# Designing a minibinder against a Spore coat protein U/FanG domain

A tyrosine ends the chain of this target, a Spore coat protein U/FanG domain-containing protein from *Mangrovibacter* (the sequence may be one domain of it). It closes a strand that runs through the binding site, near a cluster of aspartates. All structures and outcomes here are computed, not measured.

Target: MKVKNIAYACALAVISFANQADDNTSMHVTLQVMKSCSLSASDMDFSRHSSADTSEITASSELSITCTKGTPWKLTADSADQANGTFYLHPSSDMTDAANIAYKLYSDASKSEQITSTDGLESTGTGTLQNQTLYGVIEANALTSAVAGQYDDDVNLYLTY

Starting binder: SLEEEIKEVQRKLRILVRAFREASKKLSKSGKPPYHMAIEDGKVKVYFEEEGVKDPEEFEKLADEYLKENLELKKKLRELKAQL

The binder's first strand pairs with the target's last, while its first helix sets R18 against target D152 and D154, and R21 against target D43. Each mutant is compared with the parent, the best design so far.

## Mutant 1: V17→T

V17→T, in the first helix, leaves predicted affinity about the same. Threonine resembles valine in shape and rests against target D154 just as valine does. The parent stays.

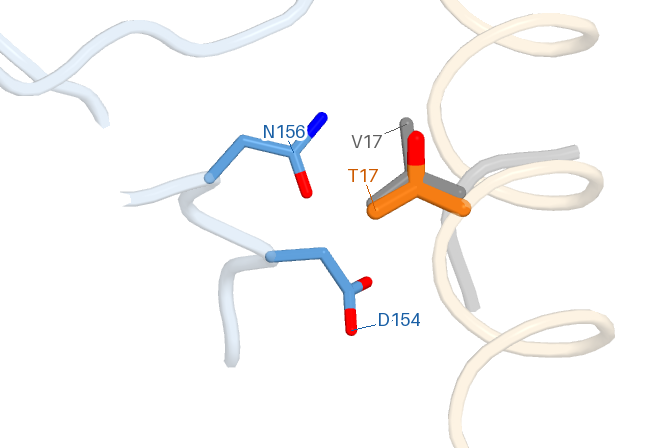
V17→T near target D154 and N156, with the old side chain gray, the new one orange and target residues blue. Throughout, dashed lines are the polar contacts of just the one model drawn; the text goes by what most predictions agree on, which may be fewer bonds.

## Mutant 2: E51→Q and Y66→R

This pair gives a far poorer predicted binder and is discarded. In the parent, loop residue E51 has no steady target contact, while Y66, in the second helix, hydrogen-bonds to target N156. Losing that bond may matter, but the mutant cannot be placed reliably and neither substitution is tested alone.

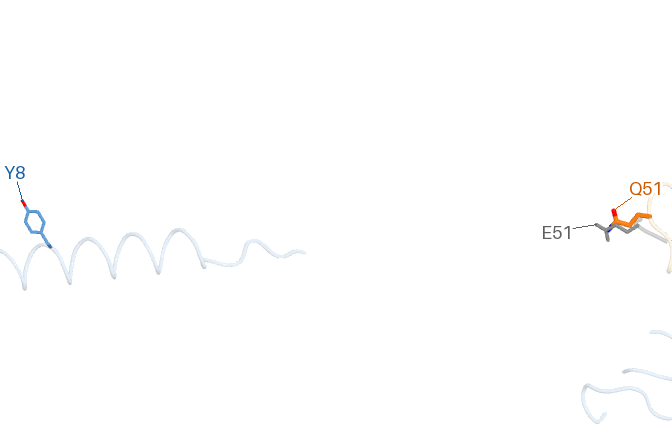
E51→Q with target Y8.

## Mutant 3: Y47→K and E49→P

With Y47→K in the second strand and E49→P in a loop, predicted affinity is higher, and the mutant becomes the parent. Position 47 only grazes target Y161 before and after, and position 49 has no steady contact.

The changes appear elsewhere. Binder I39 gains packing on target T160 and a backbone hydrogen bond to Y161, and binder E40 settles against Y161. Binder V17 and V44 loosen from target D154 and Y158, respectively. Longer strand pairing may explain the gain, though neither substitution can be credited separately.

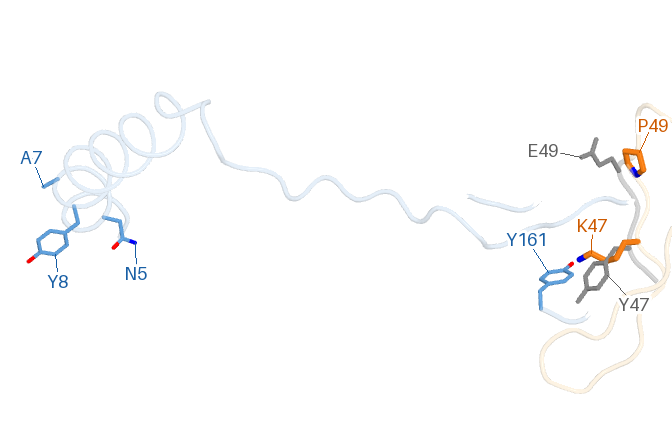
Y47→K and E49→P with target N5, A7, Y8 and Y161.

## Mutant 4: K47→W

The K47→W mutant is far inferior by the score and is dropped. Tryptophan, like lysine, hardly reaches target Y161. Binder V44 regains target Y158, but I39 and E40 lose their hold on Y161, suggesting that a large ring here disturbs the pairing indirectly.

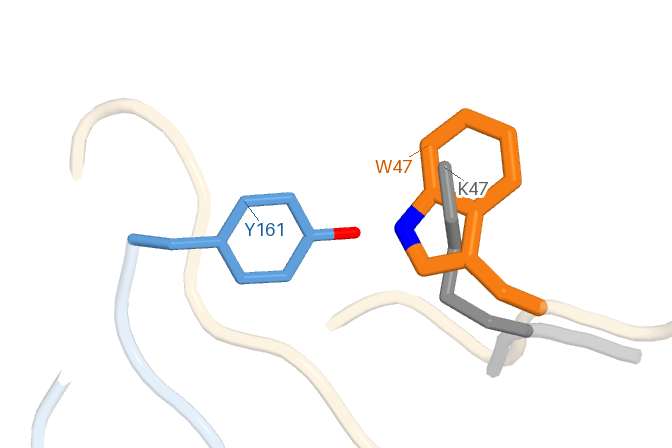
K47→W with target Y161.

## Mutant 5: V44→E

V44→E, in the second strand, is predicted to bind more tightly and is carried forward. Valine only brushes target Y158, whereas the longer glutamate packs on it and forms a hydrogen bond, a natural match for a tyrosine hydroxyl. Binder D41 also gains a salt bridge to target K35 and a backbone bond to Y161.

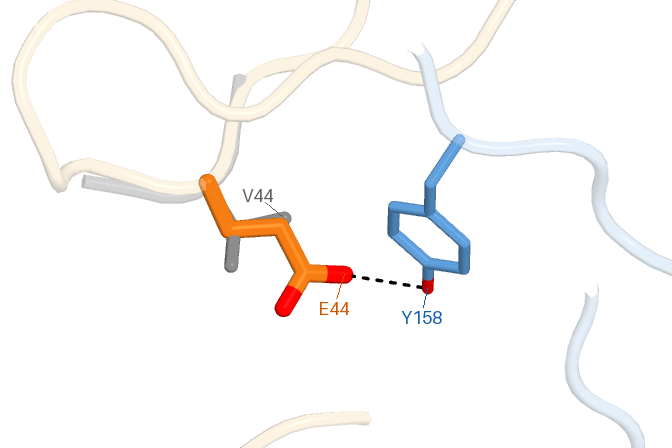
V44→E with target Y158.

## Mutant 6: L13→E and K74→Q

Predicted affinity is much lower with these helix substitutions, so the parent stays. Position 13 still packs on target A80, position 74 loses its faint contact with target Y158, and binder D41 loses its backbone bond to Y161. Both substitutions make the binder more negative, which may suit this acidic site poorly.

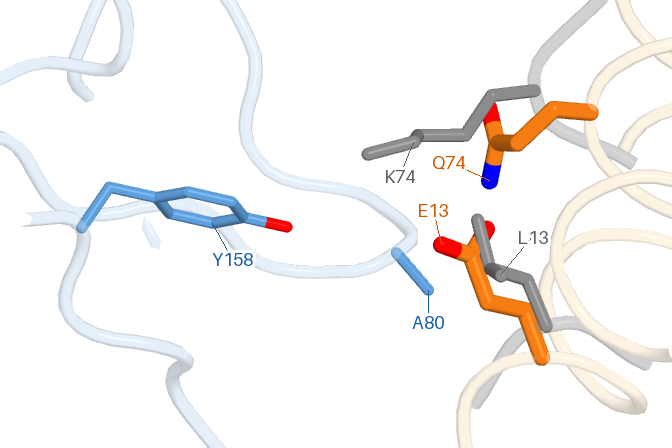
L13→E and K74→Q with target A80 and Y158.

## Mutant 7: I39→L

I39→L, in the first strand, is inferior by the score and is not kept. Leucine retains the packing on target Y158 and the backbone bond to L159, but loses T160 and Y161. Binder D41 lets go of target K35 and Y161 too. Isoleucine's β-branching favors strands and may keep this stretch aligned.

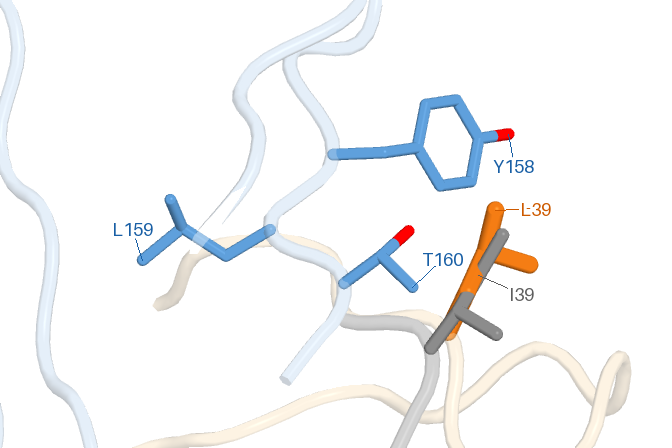
I39→L with target Y158, L159 and T160.

## Mutant 8: D41→L

The loop substitution D41→L makes a much poorer predicted binder and is set aside. Aspartate supplies a salt bridge to target K35 and a backbone bond to Y161. Leucine cannot form the salt bridge, a plausible cause, although the mutant's position on the target is too uncertain to interpret.

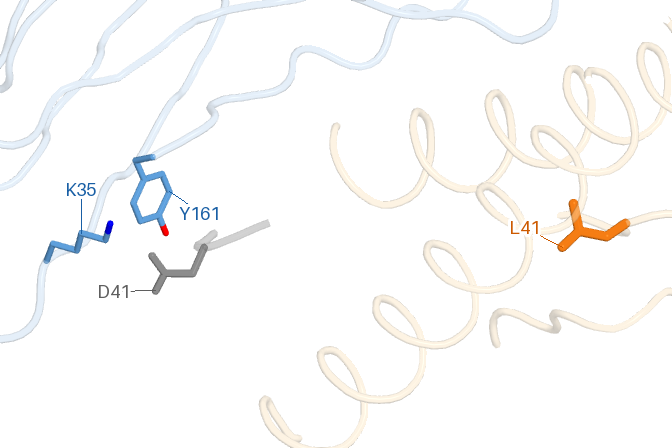
D41→L, laid onto the parent's pose, with target K35 and Y161.

## Mutant 9: V17→S and H36→V

Together, V17→S and H36→V are predicted to bind more weakly, and the parent stands. Position 17 is marginal either way. In the first strand, H36 hydrogen-bonds to the backbone of target C37 and packs on S38 and L39, while valine reaches only L39. The smaller footprint may contribute.

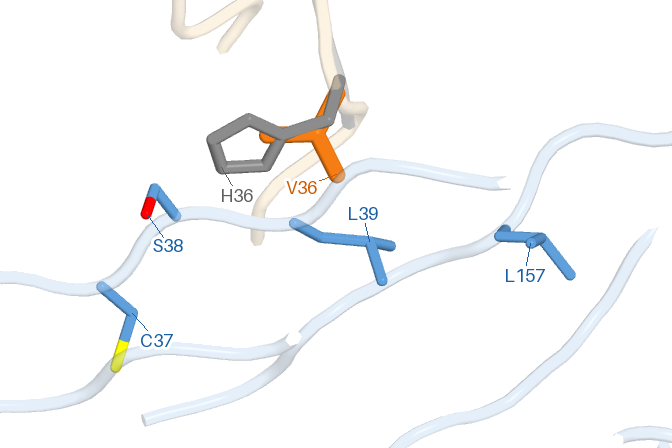
H36→V with target C37, S38, L39 and L157.

## Mutant 10: L13→V and R18→E

These first-helix substitutions lower predicted affinity sharply and are discarded. Position 13 still packs on target A80, and binder H36 gains a bond to the backbone of target L39. However, R18's salt bridges to target D152 and D154 give way to a negative charge beside D154. Repulsion is the likely explanation, though R18→E is not isolated.

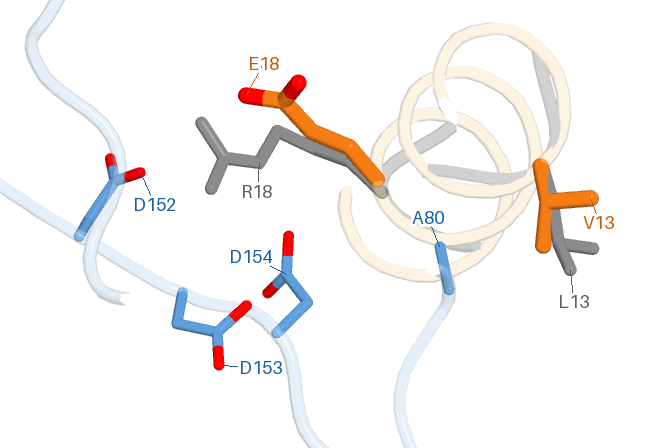
R18→E and L13→V with target A80, D152, D153 and D154.

## Mutant 11: A38→L

A38→L, in the first strand, is far inferior by the score and is not retained. Alanine lightly touches target Y158, L159 and Y161. Leucine packs on Y161, but binder I39 and E40 lose their bonds to that residue. The extra bulk appears to displace more useful contacts.

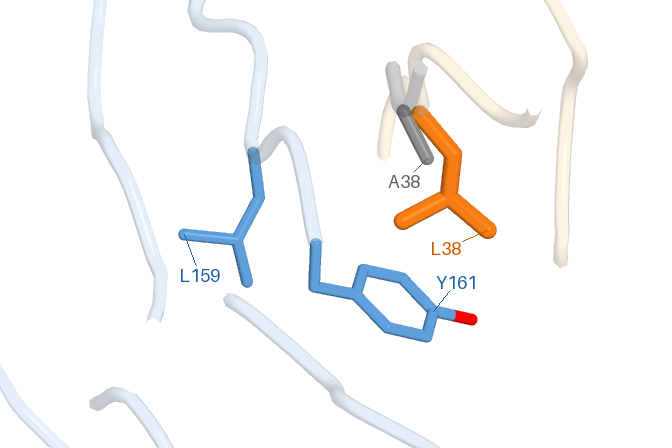
A38→L with target L159 and Y161.

## Mutant 12: E40→F

Predicted binding is much weaker with E40→F, so the parent stays. Glutamate, in the first strand, packs on and hydrogen-bonds to target Y161, whereas phenylalanine finds no steady partner. Binder R14 gains packing on target A80, but D41 loses its salt bridge to target K35. The rigid ring seems unable to replace a flexible polar chain.

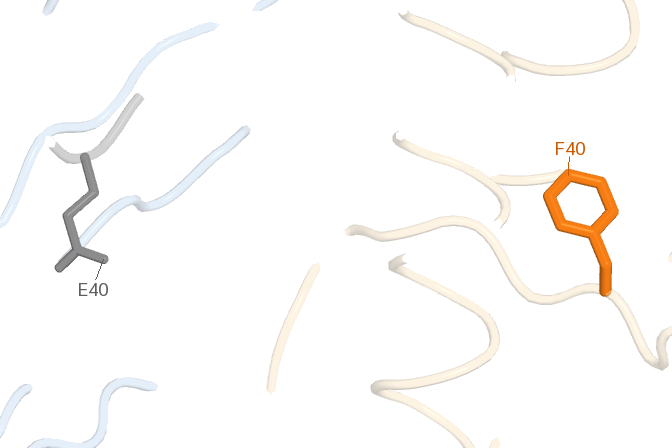
E40→F, with the parent laid onto the new pose and no target residue close enough to draw.

## Mutant 13: L13→S and M37→V

This combination is a far poorer predicted binder and is dropped. Serine scarcely reaches target A80. Valine, in the first strand, keeps methionine's contacts with target Y158 and L159 but loses N156. Binder V17 regains target D154, while D41 loses its backbone bond to Y161. Either shortened side chain could be responsible.

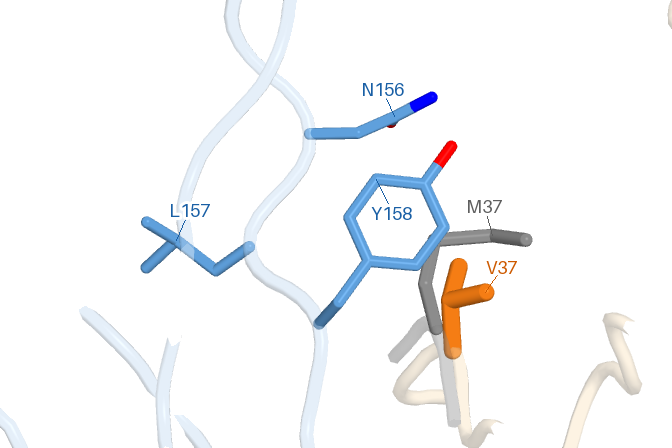
M37→V with target N156, L157 and Y158.

## Mutant 14: H36→F

H36→F is superior by the score and becomes the parent. Phenylalanine gives up the hydrogen bond to target C37, keeps S38 and L39, and adds packing on L159. A nonpolar ring against the two leucines appears to be worth more than the lost bond.

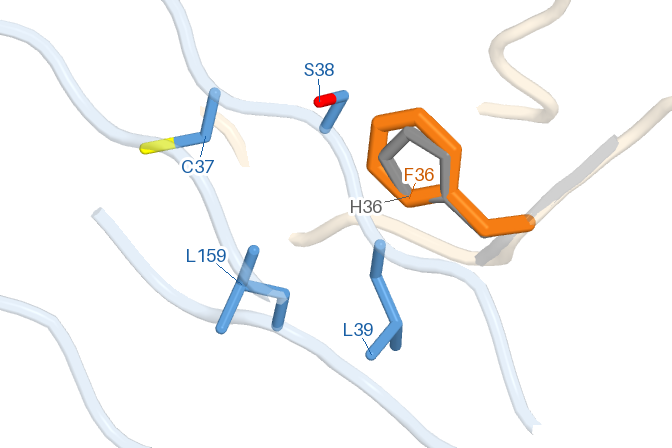
H36→F with target C37, S38, L39 and L159.

## Mutant 15: L13→F

Predicted affinity is essentially unchanged by L13→F, and the parent stays. The ring packs on target A80 as leucine does, while binder Q10 loses its contact there. A small alanine presumably offers little extra surface to cover.

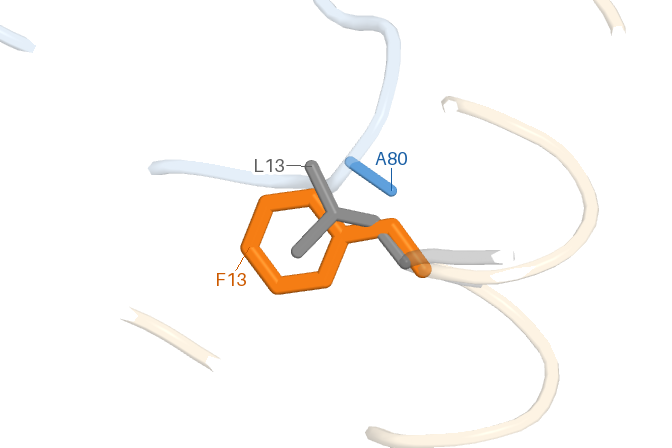
L13→F with target A80.

## Mutant 16: M37→F

M37→F is level with the parent by the score and is not adopted. Phenylalanine preserves the packing on target N156 and Y158 and the backbone bond to L159, so it seems an adequate substitute. Binder A38 gains contact with target Y161, and Q10 loses target A80.

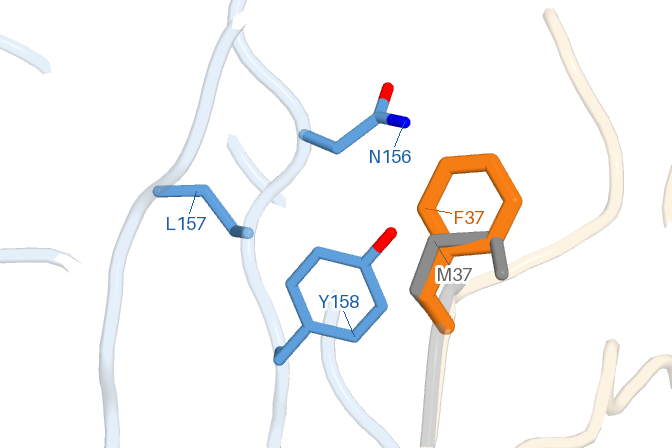
M37→F with target N156, L157 and Y158.

## Mutant 17: L13→A

The L13→A mutant is predicted to bind about as well as the parent, which stays. Alanine hardly touches target A80, so leucine's packing there seems dispensable. This hints that the partner substitutions caused the losses in mutants 6, 10 and 13, although those used different residues at 13 and an earlier parent.

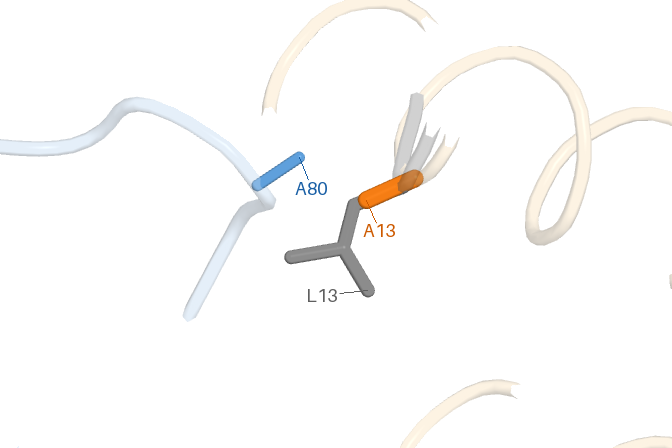
L13→A with target A80.

## Mutant 18: E40→K

E40→K makes no appreciable difference to predicted affinity, and the parent is retained. Lysine still packs on target Y161 but hydrogen-bonds to the backbone of target K35 instead. Considered alongside E40→F, this suggests that a long, flexible polar chain matters more than the sign of its charge.

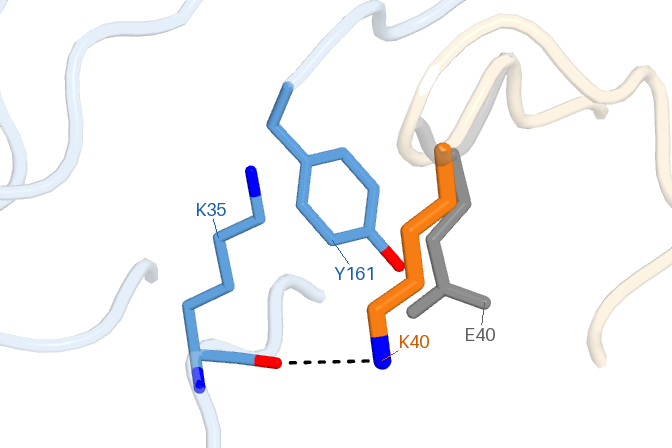
E40→K with target K35 and Y161.

## The resulting design

Mutant 14 is the best overall, carrying H36→F, V44→E, Y47→K and E49→P. It is a far better predicted binder than the start, and its interface is modelled with confidence.

Final binder: SLEEEIKEVQRKLRILVRAFREASKKLSKSGKPPYFMAIEDGKEKVKFPEEGVKDPEEFEKLADEYLKENLELKKKLRELKAQL

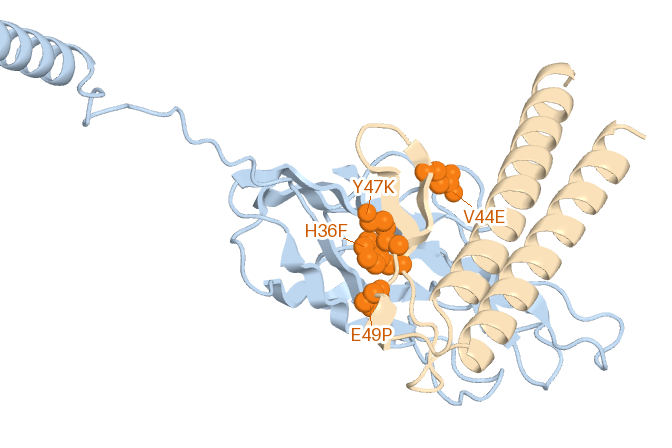
The final complex, with the target pale blue, the binder pale orange and the substituted side chains as orange spheres.

## What this target wants

The predictions favor a binder strand that pairs with target L159 and continues to Y161. Along it, they prefer a nonpolar ring at binder position 36, methionine or phenylalanine at 37, a small residue at 38, isoleucine at 39 and a long polar chain at 40. Binder D41 then meets target K35, and E44 engages target Y158.

Around this core, the best model retains binder R18 and R21 against the target's aspartates, Y66 at target N156 and K74 at target Y158, though none is tested alone. K47 and P49 help as a pair, apparently indirectly. Position 13 tolerates both alanine and phenylalanine, and 17 accepts threonine.

The predictions argue against leucine at 38, 39 or 41, phenylalanine at 40, tryptophan at 47 and, less certainly, negative charge facing target D154. A new contact is unlikely to help if it costs the strand pairing at Y161.